The target is a heme-binding protein from Gammaproteobacteria, possibly a single domain of it, and the starting design is an 89-residue helical minibinder.

Target: MTSKLHNYVMALFFIFLSTTACAQEDESLMTYDLATRAMEAAEAYAREQGWNVTILITDQNNSVVMVRRLDGAGARTWDFATAKALAVNETGLSSGEYGRRILAQEIEEVEGAVTFAGGVPVFVNGQRIGAIATSGVRANQDEEVSIAGAETIGSTSSN

Starting design: MSLFTKLALLFRSEEKAYKIYQLIGDIMESDDADEELYQEVGMTPEDQSEFVKIVKSHRSEPVLSEKQQAELVNELKPLLQAVEKRASQ

Structure prediction before any mutation:
Amino acid sequence: MTSKLHNYVMALFFIFLSTTACAQEDESLMTYDLATRAMEAAEAYAREQGWNVTILITDQNNSVVMVRRLDGAGARTWDFATAKALAVNETGLSSGEYGRRILAQEIEEVEGAVTFAGGVPVFVNGQRIGAIATSGVRANQDEEVSIAGAETIGSTSSN
Amino acid sequence: MSLFTKLALLFRSEEKAYKIYQLIGDIMESDDADEELYQEVGMTPEDQSEFVKIVKSHRSEPVLSEKQQAELVNELKPLLQAVEKRASQ
Repeated sequence: MTSKLHNYVMALFFIFLSTTACAQEDESLMTYDLATRAMEAAEAYAREQGWNVTILITDQNNSVVMVRRLDGAGARTWDFATAKALAVNETGLSSGEYGRRILAQEIEEVEGAVTFAGGVPVFVNGQRIGAIATSGVRANQDEEVSIAGAETIGSTSSN
Repeated sequence: MSLFTKLALLFRSEEKAYKIYQLIGDIMESDDADEELYQEVGMTPEDQSEFVKIVKSHRSEPVLSEKQQAELVNELKPLLQAVEKRASQ
């Protein structure tokens, strides 16, 4: 009698925890409208500089919301931008800062991420809503493009 | 061992190792390279030409595996050690 009641209670507890976890899973915080605003600014900055880049924007779950590969940006730039965004979404750091901390042995490598600058987090009210990553020019120039986009909708730091 | 760590073992300065990483990344994702960055790490024009040739020959994948990173560093090592040796004289 007691054993069956215990199993029933434990089964209900597991069901409740599973349902609650699924119901609390975050929706995409990087909305299409926010991504559009950031993308327009990032693209405008890249065009002003004469840079042919891929600009990739993800939500907080590393799901792609929007990508623009400008004419003259090689197909490989898509995969590099993806790998930069992964570093950002897994660590909360810019891909450049992720690279510095890897060199300093402060953190572990993220499988599939690159250690080159060009990806930045986007914070709104202290919450990371996603990442912007750019590839196609020098890594520090890629980062300038991403920052130009991020700063139109939020910031690149949690403050 | 990461690519940054492998490079850092070749230099007295982690800042120089990071600059080499930046050059590798720039070559891997574009043909555009900062001439001043090559000079800052102590490369001659001949060093630059060889460095670019080696890195471009390793562009088979966008994201290199640990084995592929080791192969790149091993091919670069004679050049990078020569660059570092000149800087220490």

All structures and binding effects here are computed, not measured.

The binder rests mainly on its second helix. Its Tyr18 lies against target Arg100 and Leu103, and its Met28 against Phe80. Binder Glu29 forms a salt bridge with Lys84 and a hydrogen bond with Ser135, while binder Asp26, Ser30 and Asp34 line the target loop around Val137 and Arg138. Farther along the binder, Arg59 and Pro62 meet the target helix carrying Arg76 and Phe80.

## Variant 1

On this prediction, mutating tyrosine 21 to leucine and methionine 28 to arginine would make binding much stronger. Binder Tyr21 only grazes target Phe116, whereas leucine settles against Leu103, as does binder Ala17. Arg28 keeps methionine's contact with target Phe80 and its backbone hydrogen bond to Arg76. A better hydrophobic fit around Leu103 is a plausible cause, though neither mutation is tested alone. This variant becomes the parent, the design on which further mutations are made.

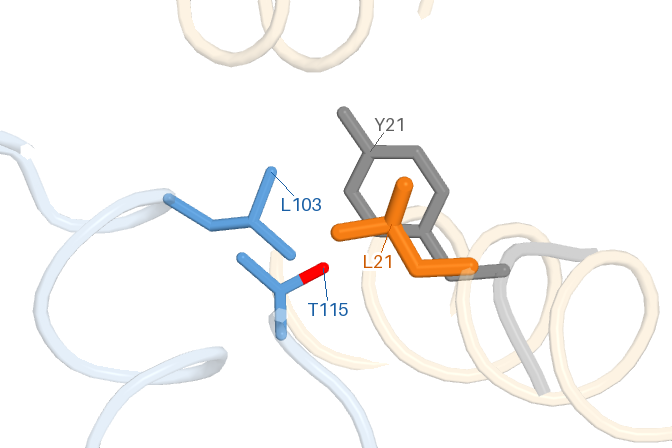
Tyrosine 21 to leucine near target Leu103 and Thr115, with the old side chain gray, the new one orange and target residues blue. Dashes in these pictures mark polar contacts in a single prediction; the description keeps to bonds found in a majority of the models.

## Variant 2

Changing arginine 28 to methionine and proline 62 to alanine yields a binder predicted to hold the target more loosely. The contacts at 28 are unchanged. Ala62 still touches target Asp79 and Phe80 but lacks proline's reach to Ala83. Losing the ring may also loosen the binder loop, but either mutation could be responsible. The parent stays.

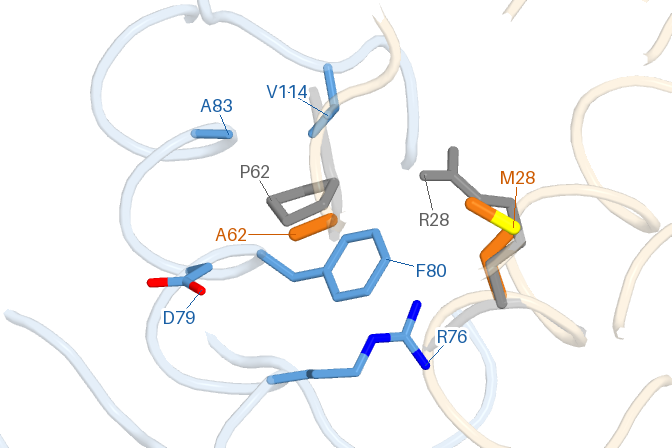
Proline 62 to alanine and arginine 28 to methionine, with target Arg76, Asp79, Phe80 and Ala83.

## Variant 3

Consider lysine 16 to alanine. Relative to the parent, predicted affinity falls sharply. Neither side chain makes a lasting contact with the target, so nothing local explains the drop. Neighboring binder Ala17 loses target Leu103 and Glu14 loses Ala104, which may reflect a shifted helix. Lysine is kept.

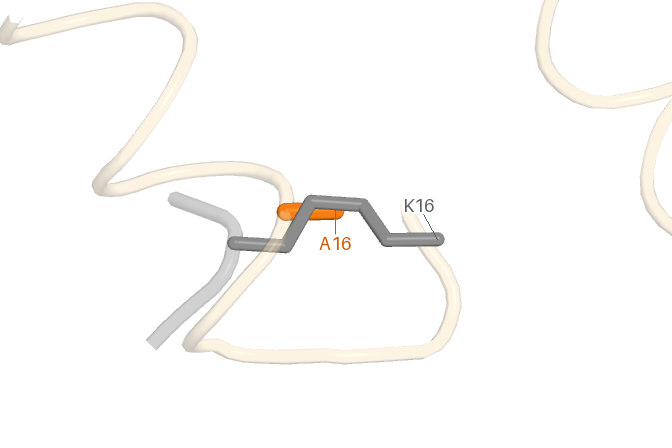
Lysine 16 to alanine, with no target residue close enough to draw.

## Variant 4

Given glutamate 14 to arginine and arginine 28 to methionine, the model expects greatly diminished binding. Binder Glu14 rests against target Ala104; arginine instead reaches Gln105 and Leu103, hydrogen bonding to the latter's backbone. Met28 makes the same contacts as arginine. Binder Leu21, however, comes off Leu103, and Tyr18 off Gly96, so the new bond may come at the cost of hydrophobic fit. Neither mutation is retained.

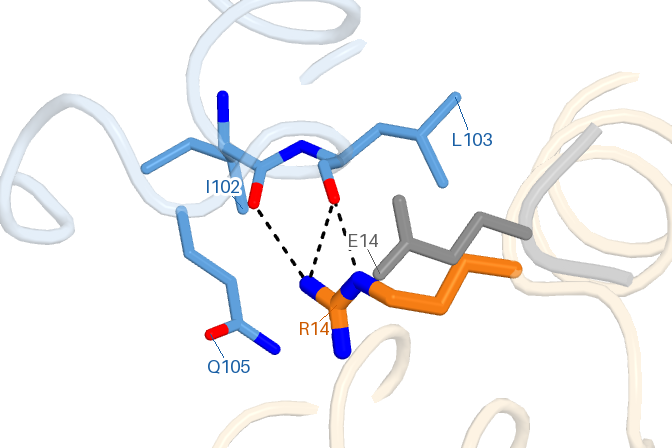
Glutamate 14 to arginine beside target Ile102, Leu103 and Gln105, with the old binder laid onto the new pose.

## Variant 5

Isoleucine 27 to tryptophan with serine 30 to aspartate would, on this prediction, make binding much weaker. Position 27 stays clear of the target with either residue. Binder Ser30 sits against target Val137, while aspartate only skims the loop from Gly136 to Arg138. A charged group may suit that nonpolar neighbor poorly, though the bulky tryptophan could also disturb the binder. The parent is unchanged.

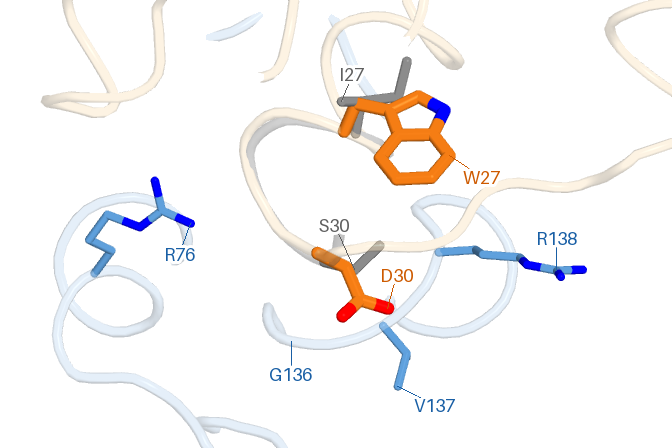
Serine 30 to aspartate and isoleucine 27 to tryptophan, with target Arg76, Gly136, Val137 and Arg138.

## Variant 6

Mutating aspartate 26 to glycine and arginine 28 to glutamate yields a far looser binder in the model. Glycine gives up aspartate's contact with target Arg138 and its hydrogen bond to the Ala139 backbone, and tends to destabilize helices. Glu28 keeps target Phe80 but loses the backbone bond to Arg76. New polar contacts from binder Gln22 and Asp34 apparently cannot compensate, and both mutations are dropped.

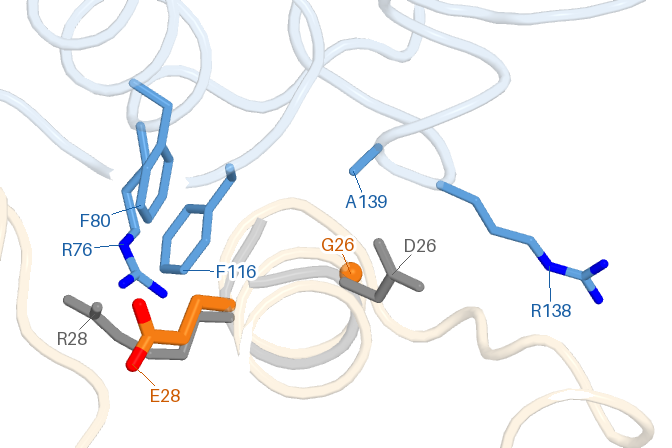
Arginine 28 to glutamate and aspartate 26 to glycine, with target Arg76, Phe80, Arg138 and Ala139.

## Variant 7

Consider glutamate 66 to leucine. Computed affinity rises over the parent's. Binder Glu66 has no stable partner, whereas leucine lies against target Glu109 and Glu111, and its backbone hydrogen bonds to Glu111. The mutation likely helps by removing a negative charge near an acidic loop and covering the nonpolar stems of those glutamates. Binder Gln22 also gains hydrogen bonds to the backbone of target Thr115 and Ala117. This is the new parent.

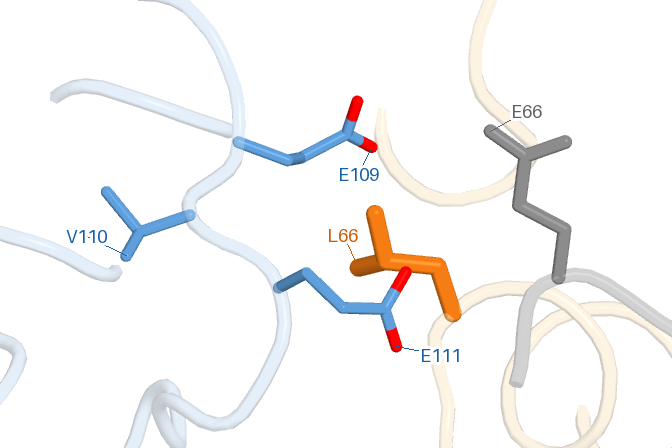
Glutamate 66 to leucine beside target Glu109, Val110 and Glu111, with the old binder laid onto the new pose.

## Variant 8

Given serine 30 to threonine, binding is expected to be much poorer. Like aspartate before it, threonine loses the close contact with target Val137 and merely brushes the loop. Since one added methyl group is enough, the site probably has little room beyond serine. Ser30 stays.

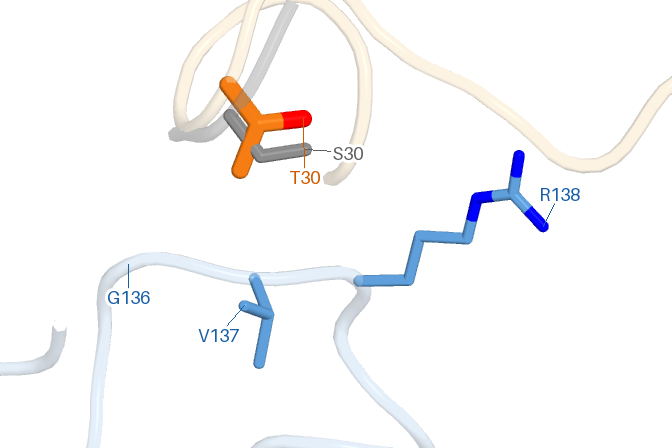
Serine 30 to threonine against target Gly136, Val137 and Arg138.

## Variant 9

On this prediction, leucine 7 to phenylalanine and leucine 66 to asparagine would weaken binding greatly. Phe7 loses leucine's faint touch on target Leu103, and Asn66 leaves Glu109 and Glu111 altogether. Although its effect is not isolated, asparagine's failure to engage suggests that position 66 needs nonpolar surface as well as the absence of negative charge. Both leucines are kept.

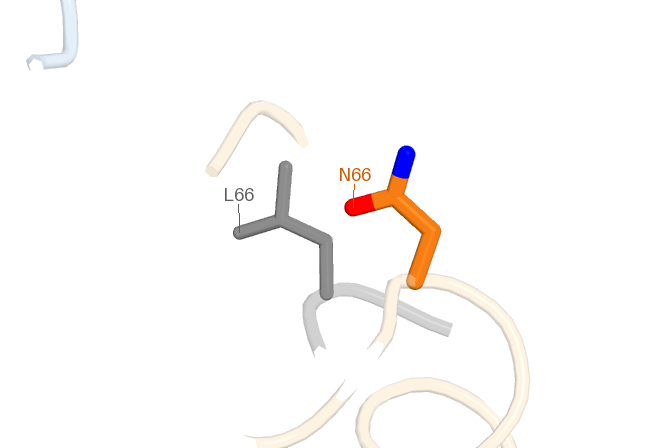
Leucine 66 to asparagine, with the old binder laid onto the new pose and no target residue near enough to draw.

## Variant 10

Tyrosine 18 to arginine, applied to the parent, yields a much weaker predicted binder. The tyrosine ring spans target Gly96 and Arg100; arginine touches only Arg100, and binder Glu15 loses its salt bridge to that residue. A flexible cation is probably a poor substitute for a flat ring beside another arginine. The parent stands.

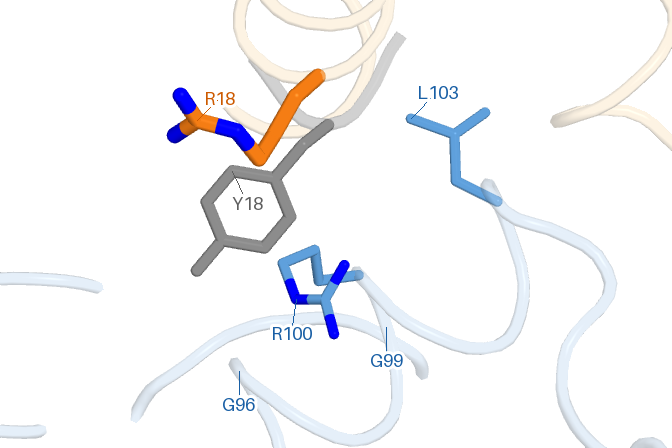
Tyrosine 18 to arginine among target Gly96, Gly99, Arg100 and Leu103.

## Variant 11

Consider aspartate 32 to proline. Modelled affinity is steeply lowered. Binder Asp32 forms a salt bridge with target Arg138, which proline cannot do. Binder Ala33 also loses its backbone hydrogen bond to Arg138, and Ser30 its contact with Val137, suggesting that proline reshapes the loop as well. Aspartate is retained.

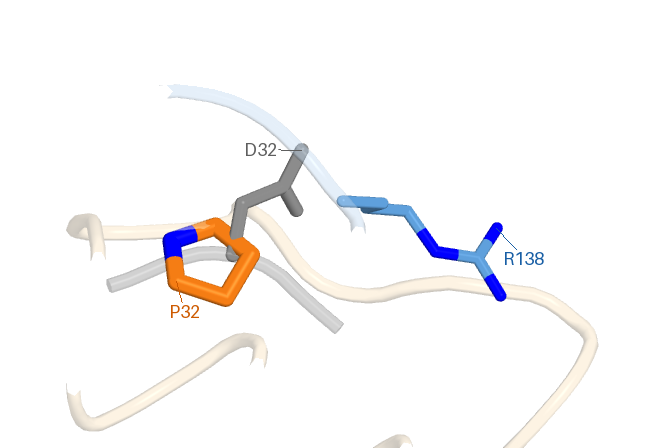
Aspartate 32 to proline beside target Arg138.

## Variant 12

Given alanine 17 to serine, the model expects a large loss of binding. Both residues touch target Leu103, but serine brings a hydroxyl to a hydrophobic surface and favors helix less. Either property might explain why binder Glu15 loses target Arg100 and Tyr18 loses Gly96. Alanine stays.

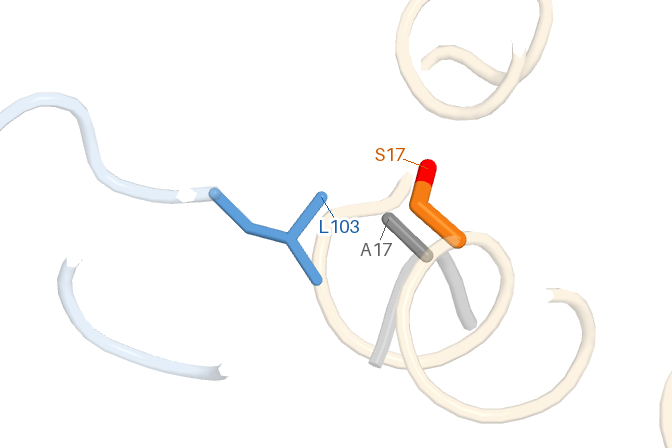
Alanine 17 to serine against target Leu103.

## Variant 13

Glutamate 15 to glutamine with aspartate 34 to alanine is predicted to make binding far weaker. Gln15 loses the salt bridge to target Arg100, and Ala34 retains only a glancing contact with Arg138. Each mutation removes an acid next to a target arginine, so both may contribute. Neither is carried forward.

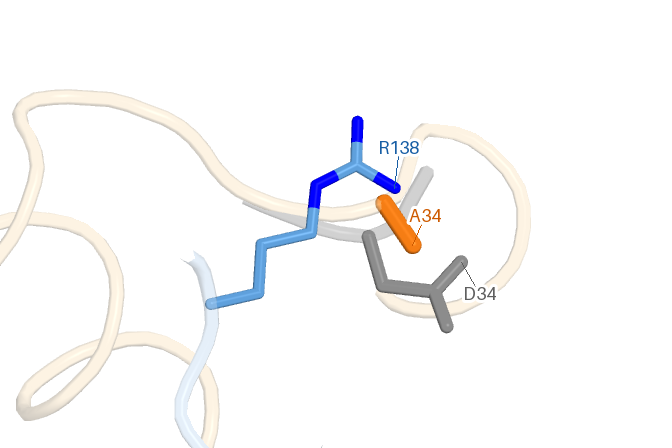
Aspartate 34 to alanine near target Arg138.

## Variant 14

Changing leucine 21 to lysine and aspartate 34 to serine yields a binder computed to be much looser. Lysine trades leucine's fit against target Gly99 and Leu103 for hydrogen bonds to Thr115. Ser34, like alanine, scarcely reaches Arg138. The polar bonds seem unable to repay the lost contacts, though the mutations' shares cannot be separated. The parent remains.

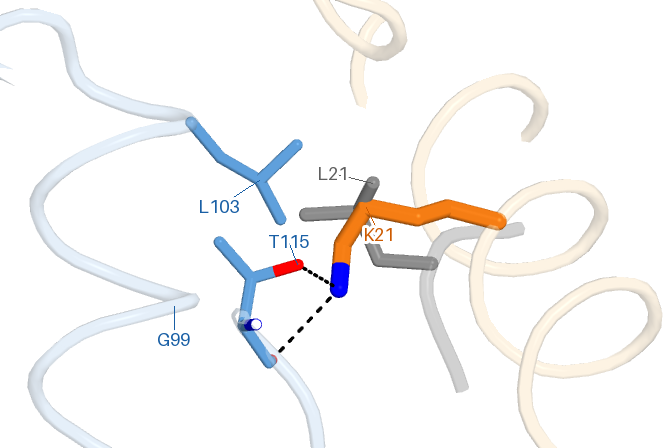
Leucine 21 to lysine among target Gly99, Leu103 and Thr115.

## Variant 15

Consider tyrosine 18 to tryptophan and arginine 28 to glutamine. Predicted affinity is raised relative to the parent. Tryptophan keeps target Gly96 and Arg100, extends to Leu103, and hydrogen bonds to the Gly96 backbone, as its ring NH allows. In this parent, binder Arg28 sits close to the like charge of target Arg76. Glutamine removes that pairing, regains the backbone bond to Arg76 and stays on Phe80. Either mutation could supply the gain, and both are kept.

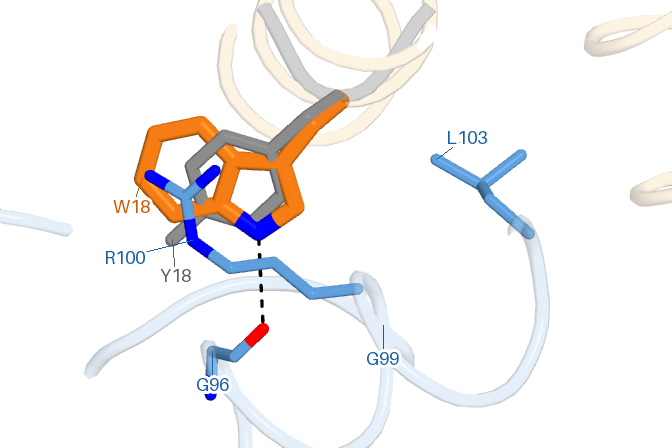
Tyrosine 18 to tryptophan among target Gly96, Gly99, Arg100 and Leu103.

## What the predictions favor

Variant 15 is the best design overall, with a confidently modelled interface and predicted binding far stronger than at the start. It carries Trp18, Leu21, Gln28 and Leu66.

Final design: MSLFTKLALLFRSEEKAWKILQLIGDIQESDDADEELYQEVGMTPEDQSEFVKIVKSHRSEPVLSLKQQAELVNELKPLLQAVEKRASQ

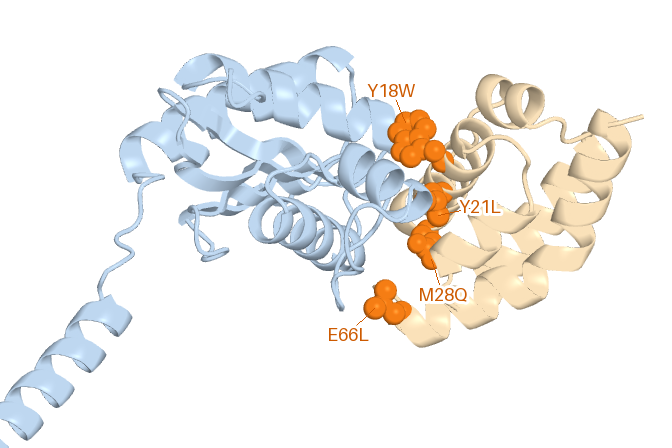
The final complex, with the target pale blue, the binder pale orange and side chains that differ from the start as orange spheres.

The predictions favor nonpolar cover for the target helix from Gly96 to Leu103: a large aromatic at binder position 18, alanine at 17 and leucine at 21. They also favor leucine at 66, against target Glu109 and Glu111, and a small serine at 30, against Val137.

Around these, the favored design keeps binder Glu15 facing target Arg100, and Asp26, Asp32 and Asp34 around Arg138. The evidence is most direct for Asp32, as the others change only in pairs. Position 28 reaches target Phe80 with every side chain tried, and neutral glutamine avoids a like charge beside Arg76. Binder Glu29 bridges to target Lys84 in both the starting and final designs but is never varied.

The changes to avoid, on these predictions, are polar or charged replacements on the hydrophobic patch, larger residues at 30, proline at 32 and removal of the acids facing target arginines. A new hydrogen bond does not guarantee a predicted gain, and a residue away from the target, such as binder Lys16, is not necessarily free to change.